# Editing a minibinder for a TonB-dependent receptor barrel

How can a small protein grip a surface where greasy patches sit beside charged side chains and backbone groups that need hydrogen bonds? That is the problem posed by this target, a TonB-dependent receptor-like beta-barrel domain-containing protein from Methylosinus sporium. All structures and binding outcomes here are computed, not measured, and reflect how a prediction model judges the interface.

Target sequence: MQPQYPNTTNDGTIQTFDPLKGDQIEFGVKADLTDKLSGTASIYQIELDNVTTADPDPTRATNGYKVQTGRQRSRGVEIDASYKIAPGWNFLLAYGHTDVRIVADSNYVVGSRTPFVPQDTLRLWSIYEAQSGDFAGLGFGGGMRFVGSRTTNLVSQTTPNLVVTLGAYATFDALAYYKYENAKLSVNVRNLFDARYREASPSSAWLFPSEPLNATLRLEVTF

Starting binder, 63 residues: MEVWFRHEGFEITYEEIEEFKERMRERGIDIDDNMAILMLLHLRRREYRSRRRSRFDEILDFQ

Co-folded model of the target and the binder:
């Protein structure tokens, strides 16, 4: 049996609530458009109902009563593509647009953007792997990651505050690997130019520093 | 060419929300229920998408 979510009011009443109910629809397509170009595109919507929010009666809200009339919605578009520039040389693209919002709530402004979720993201990669000769199986490439602007706070209906926004940023990565028989040795360098950006906490009280330049070495063997 | 349409129901329990909030607190991040739910919707979609591998994911699998 699922535990109930108890809410104890100021007058000692214990409220329990049903689970949040979500519903997702998605439509998509995946195709090889040419012998060099393939991709995937999808659109989706998610609605979440039964979200608890303060009771709309001010006296009950002040005493801590809640009702399950809140609703939240996510909508998005997702696109992936690969293009074979030449044998062993691929260009990759991944784009996402995500719109997650409050659509019904007694405290927050309807239409408030989700904090910390970028509306737009983009990943690009160009990877070349040698197909013949002494260096067959040697690969290397570079990539770019773009993260769109993000808000850091929700906006209250009763004590409105400024929307605090973190700026968009881009970071660059590199990889190299060598495949031999059943083994692959690879190096992945993230944030190659040590870009400085901020991730915000859910509260506006403090900010995270950026992920620094880092590298990962990996050995893979398949039996 | 593959085309799909999906329609799925799901539930999020308040136990799941409290577990997520606790994991965030362990990282020094304190969030309320609304914030947690919004983040869970986003993460749920990312998890769902990861189960449908694209050609992009196939080429970059070691990342």

The binder pairs its strand with the target's G22 to K30 stretch and lays helices against neighboring strands and loops. Each round edits the baseline, the best design so far.

## Round 1: E8L+E11A

Problem: What is E8L+E11A likely to do to binding?

Solution: Likely nothing. Strand position 8 keeps its backbone hydrogen bond to target Q24, which needs no particular side chain. Loop residue A11 gives up a salt bridge to target K21, apparently a dispensable one. The baseline stays.

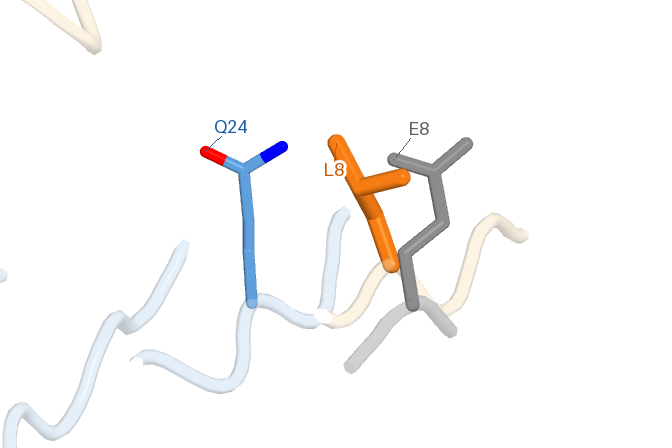
E8L beside target Q24, with the old side chain gray, the new one orange and target residues blue. Throughout, dashed lines are the polar contacts of just the one model drawn; the text follows the consensus of the predictions, so the two can differ.

## Round 2: F10M+R45I+F56Y

Problem: Is F10M+R45I+F56Y predicted to bind more strongly?

Solution: No, it appears to bind more weakly and is dropped. In helix 2, isoleucine cannot replace R45's salt bridges to target E26 and E78. Loop residue M10 loses target I46 and L48, while Y56 in helix 3 adds target D80 and W125. Lost charge pairing is a plausible cause, though not isolated.

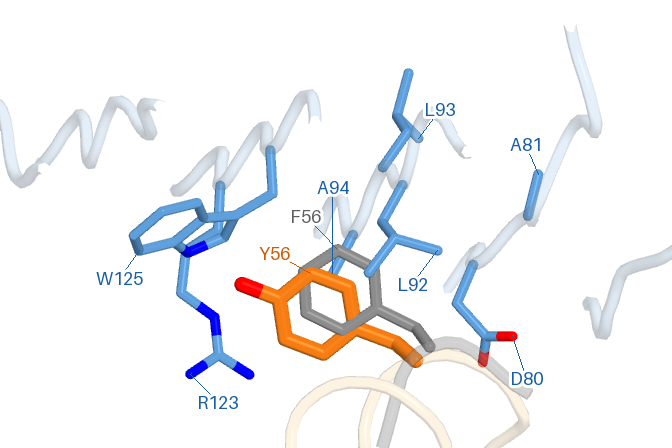
F56Y among target D80, L92, A94, R123 and W125.

## Round 3: E15R+D33S

Problem: True or false: E15R+D33S would boost predicted affinity.

Solution: False; it stays level, so the baseline stands. Both original helix residues only graze the target. R15 gains a hydrogen bond to target Q2 and S33 has no lasting partner, suggesting that both are peripheral.

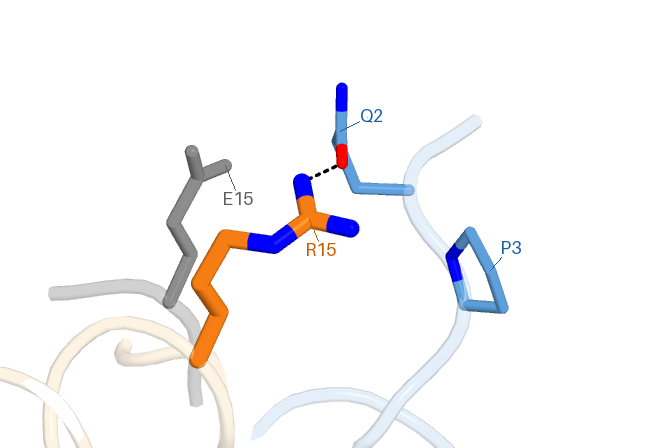
E15R near target Q2 and P3.

## Round 4: E2P+Y14E+F62I

Problem: Is E2P+Y14E+F62I a predicted improvement?

Solution: No, it is on par and is not kept. P2 preserves the backbone bond to target K30. In helix 1, E14 loses tyrosine's contacts with target F17, L20 and T52, and I62 in helix 3 loses target L175 and Y177. New polar contacts from binder N34 and R52 may compensate.

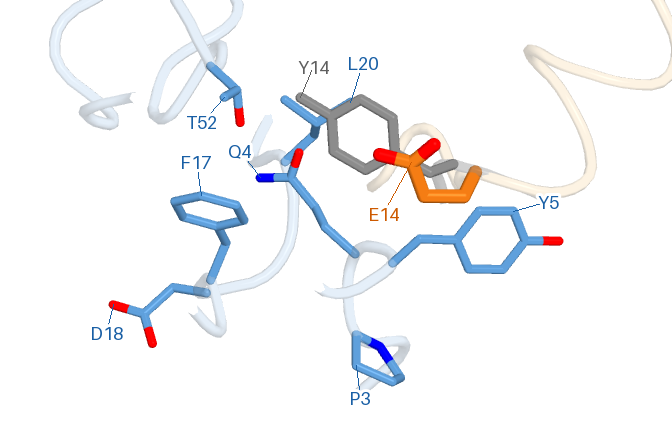
Y14E with target Y5, F17, L20 and T52.

## Round 5: W4T+I37Q+L38H

Problem: Does W4T+I37Q+L38H show enhanced modelled affinity?

Solution: No, it is comparable, and the baseline holds. T4 keeps its strand pairing with target G28 but loses tryptophan's broad coverage. In helix 2, Q37 adds hydrogen bonds to target T52, and H38 trades target Q72 and T114 for I102. Gains and losses may cancel.

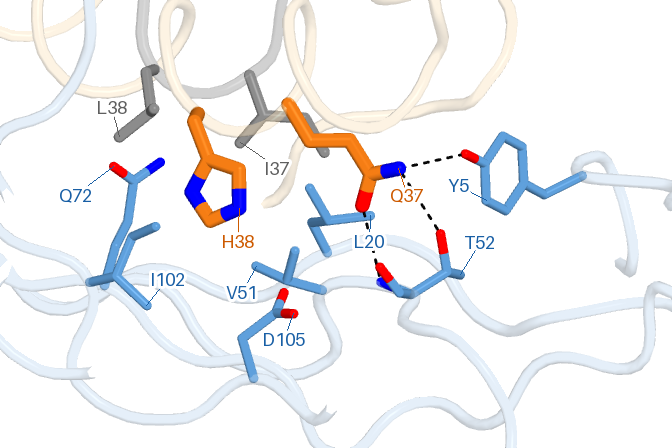
L38H+I37Q near target L20, T52, Q72 and I102.

## Round 6: M1D+H7F+I29Y

Problem: Does M1D+H7F+I29Y make a better or a worse binder?

Solution: Neither, by prediction, so nothing carries forward. Terminal D1 bonds to the backbone of target D32 but sits near its like charge. F7 keeps target I25 without histidine's hydrogen bond to D23, and loop residue Y29 leaves target W206.

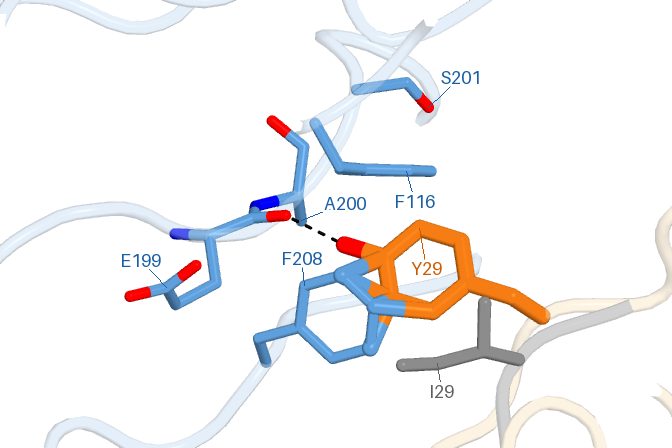
I29Y near target F116 and F208, with the old binder laid onto the new pose.

## Round 7: W4Y+I29K+L60M

Problem: What is W4Y+I29K+L60M likely to do to binding?

Solution: Likely enhance it, and this becomes the baseline. Y4 retains tryptophan's hydrogen bond to target E26 with a smaller ring, and K29 still rests against target W206. In helix 3, M60 keeps target W125 and trades L92 for R123. Binder R49 gains hydrogen bonds to the backbone of target I79 and Y95. These may help, but the contacts single out no edit.

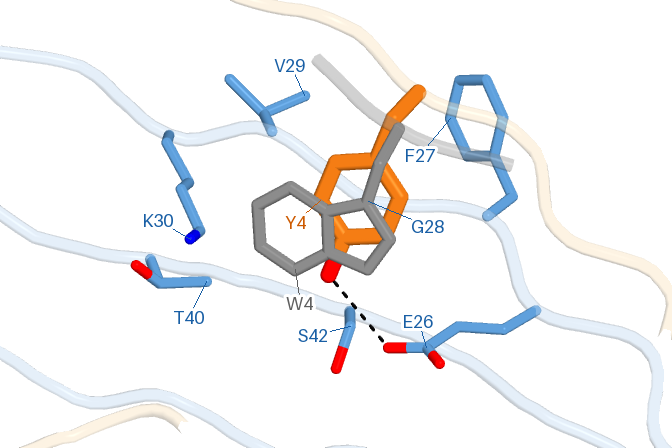
W4Y over target E26, G28, V29 and K30.

## Round 8: M39I+H42Y

Problem: Is M39I+H42Y predicted to bind more strongly?

Solution: Yes, it appears to, and both helix 2 edits are kept. M39 only skims the target, whereas I39 meets target P202. H42 touches target V117, and Y42 reaches T98 and P202 as well. Branched and aromatic side chains probably fill this largely nonpolar patch better, though their shares are unknown.

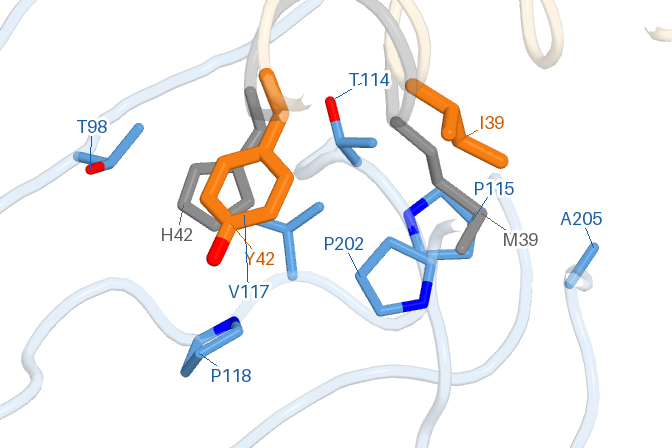
H42Y+M39I with target T98, V117 and P202.

## Round 9: Y14Q+Y48R

Problem: True or false: Y14Q+Y48R would raise predicted affinity.

Solution: False; it stays level, and neither edit is kept. Q14 retains target Y5 but loses L20 and hydrogen bonds to D18 and Q68. In helix 2, R48 turns a faint contact with target E26 into a salt bridge. Again, tyrosine at 14 seems replaceable.

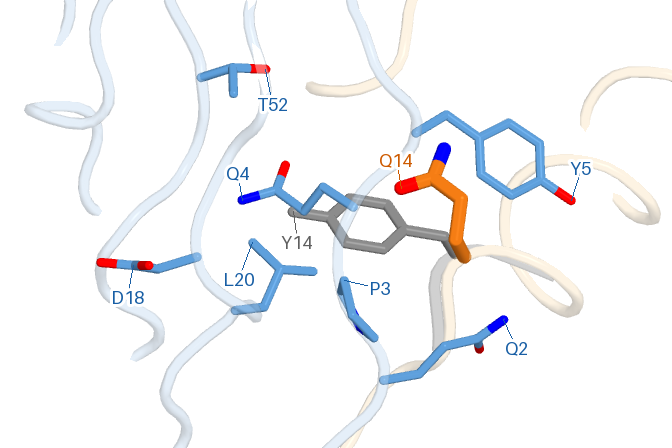
Y14Q near target Y5, D18 and L20.

## Round 10: M1S+N34Q+R55V

Problem: Does M1S+N34Q+R55V improve on the baseline?

Solution: No, it is predicted to be on par and is set aside. The longer Q34 in helix 2 swaps a hydrogen bond to target Q72 for bonds to T53 and D105. S1 loses target V29, and V55 in helix 3 loses a marginal touch on target S82.

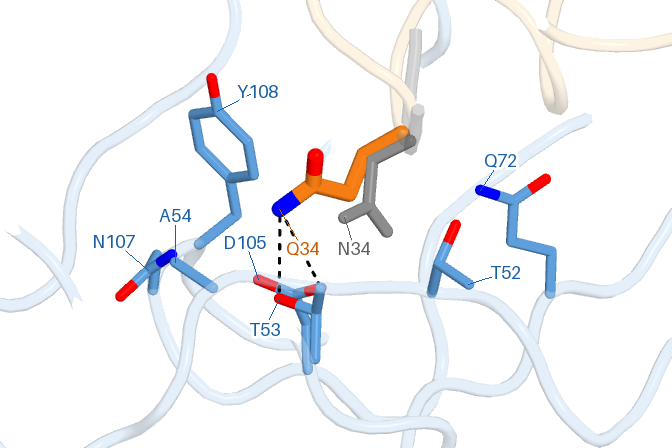
N34Q among target T53, Q72, D105 and Y108.

## Round 11: N34Q+I37T

Problem: Does N34Q+I37T show enhanced computed affinity?

Solution: No, it is comparable, so the baseline remains. Q34 makes the same swap, while T37 keeps target Q72 and adds L48 and V51. Binder Y14 loses target D18 and L20, so contacts seem to be redistributed without net benefit.

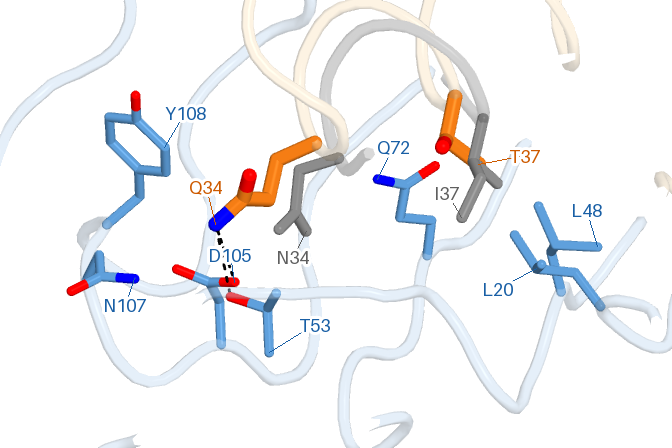
N34Q+I37T near target L48, T53, Q72 and D105.

## Round 12: R6Y+H7R+I59F

Problem: Is R6Y+H7R+I59F a better or a worse binder?

Solution: Neither; the prediction is comparable and the edits are dropped. Y6 loses a salt bridge to target E26 but keeps the backbone pairing, while R7 gains a bridge to target D23. In helix 3, F59 extends from target L92 to N90 and I127 without evident reward.

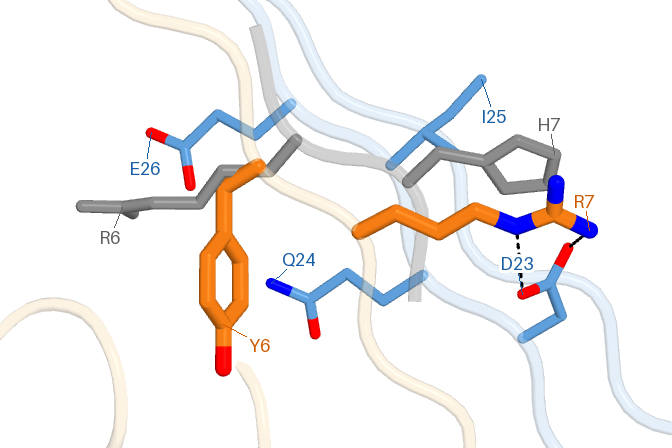
R6Y+H7R opposite target D23, I25 and E26.

## Round 13: E2L+R6L+L41Y

Problem: What is E2L+R6L+L41Y likely to do to binding?

Solution: Likely diminish it greatly, so the baseline stays. L2 and L6 keep their backbone bonds, though L6 loses the bridge to target E26. In helix 2, L41 nestles against target L48 and V100, whereas Y41 leaves V100 for I46 and S74. Since positions 2 and 6 tolerate other edits, the bulky tyrosine is the leading suspect.

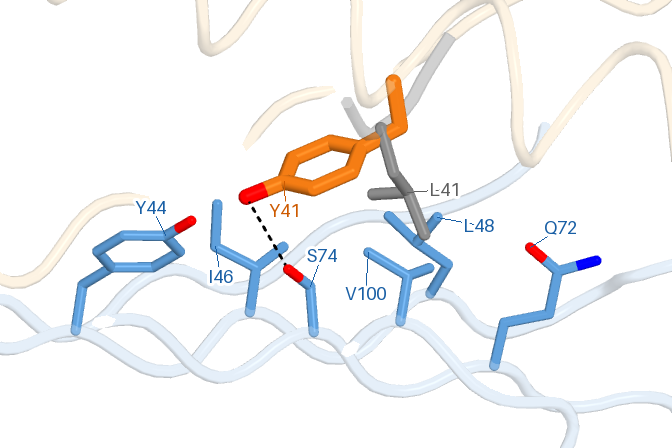
L41Y among target I46, L48, S74 and V100.

## Round 14: R6Y+I37T+R55V

Problem: Is R6Y+I37T+R55V predicted to bind more tightly?

Solution: No, it appears comparable and is not adopted. Y6 again gives up the bridge to target E26. T37 hydrogen-bonds to target Q72 where isoleucine only touches it, and V55 settles against target S82. These positions appear permissive.

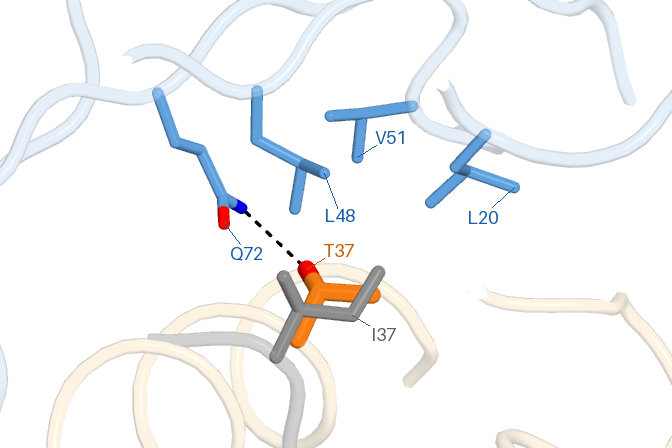
I37T beside target V51 and Q72.

## Round 15: E11D+I39P+L43E

Problem: True or false: E11D+I39P+L43E would boost predicted affinity.

Solution: False; it falls sharply, and the baseline holds. D11 gains a salt bridge to target K21, but P39 loses target P202 and E43 loses leucine's contact with target S203. Proline may distort helix 2, and a charge may suit this patch poorly; the two effects cannot be separated.

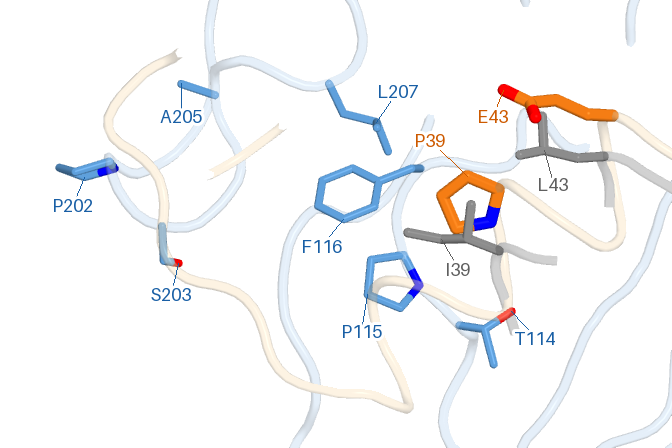
I39P+L43E near target F116, P202 and S203.

## Round 16: Y14F+R45M

Problem: Is Y14F+R45M a predicted improvement?

Solution: No, it is a large step backward and is dropped. F14 keeps only target Y5, much as the tolerated Q14 does. M45 touches target Y44 and T98 but cannot pair with E26 and E78. Both variants lacking R45 fare worse, which points to its charge.

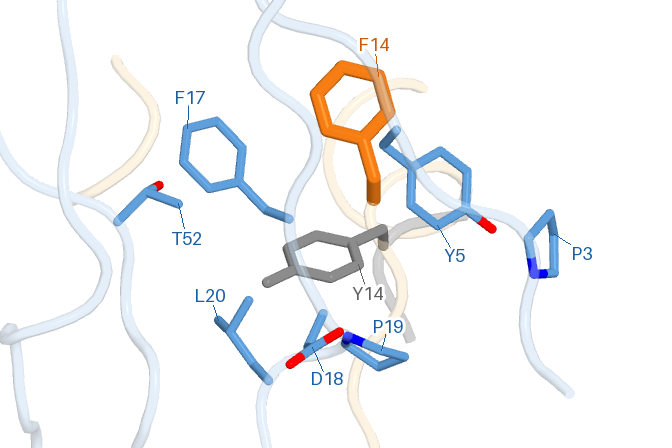
Y14F near target Y5, D18 and L20.

## The resulting design

The best design is the round 8 baseline, W4Y+I29K+M39I+H42Y+L60M. It is predicted to bind better than the start, with a confidently modelled interface.

Final sequence: MEVYFRHEGFEITYEEIEEFKERMRERGKDIDDNMAILILLYLRRREYRSRRRSRFDEIMDFQ

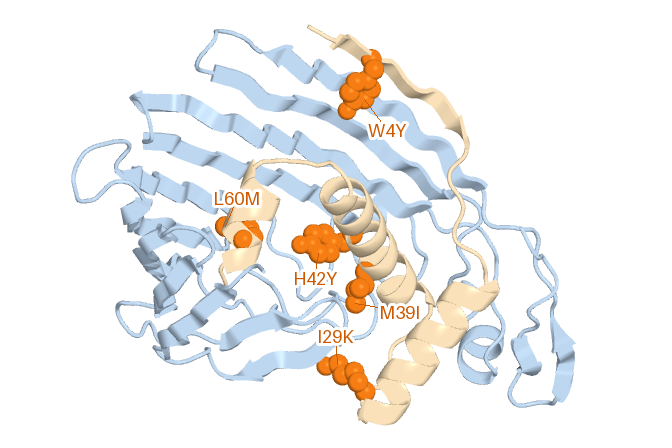
The whole complex, with the target pale blue, the binder pale orange and side chains that differ from the start as orange spheres.

## What this target wants

The predictions favor a strand paired through the backbone at binder positions 2, 4, 6 and 8, with considerable side-chain freedom. Helix 2 appears more demanding. It does best with arginine at 45 facing target E26 and E78, supported by R49 near target D80. It also suits leucine at 41 against target L48 and V100, and I39 with Y42 around target P202. Nonpolar F56 and M60 cover target L92 and W125.

The changes to avoid, each inferred from combined edits, are a neutral residue at 45, a bulky ring at 41, and proline at 39 together with an acid at 43. Extra polar contacts at the periphery bring no predicted gain.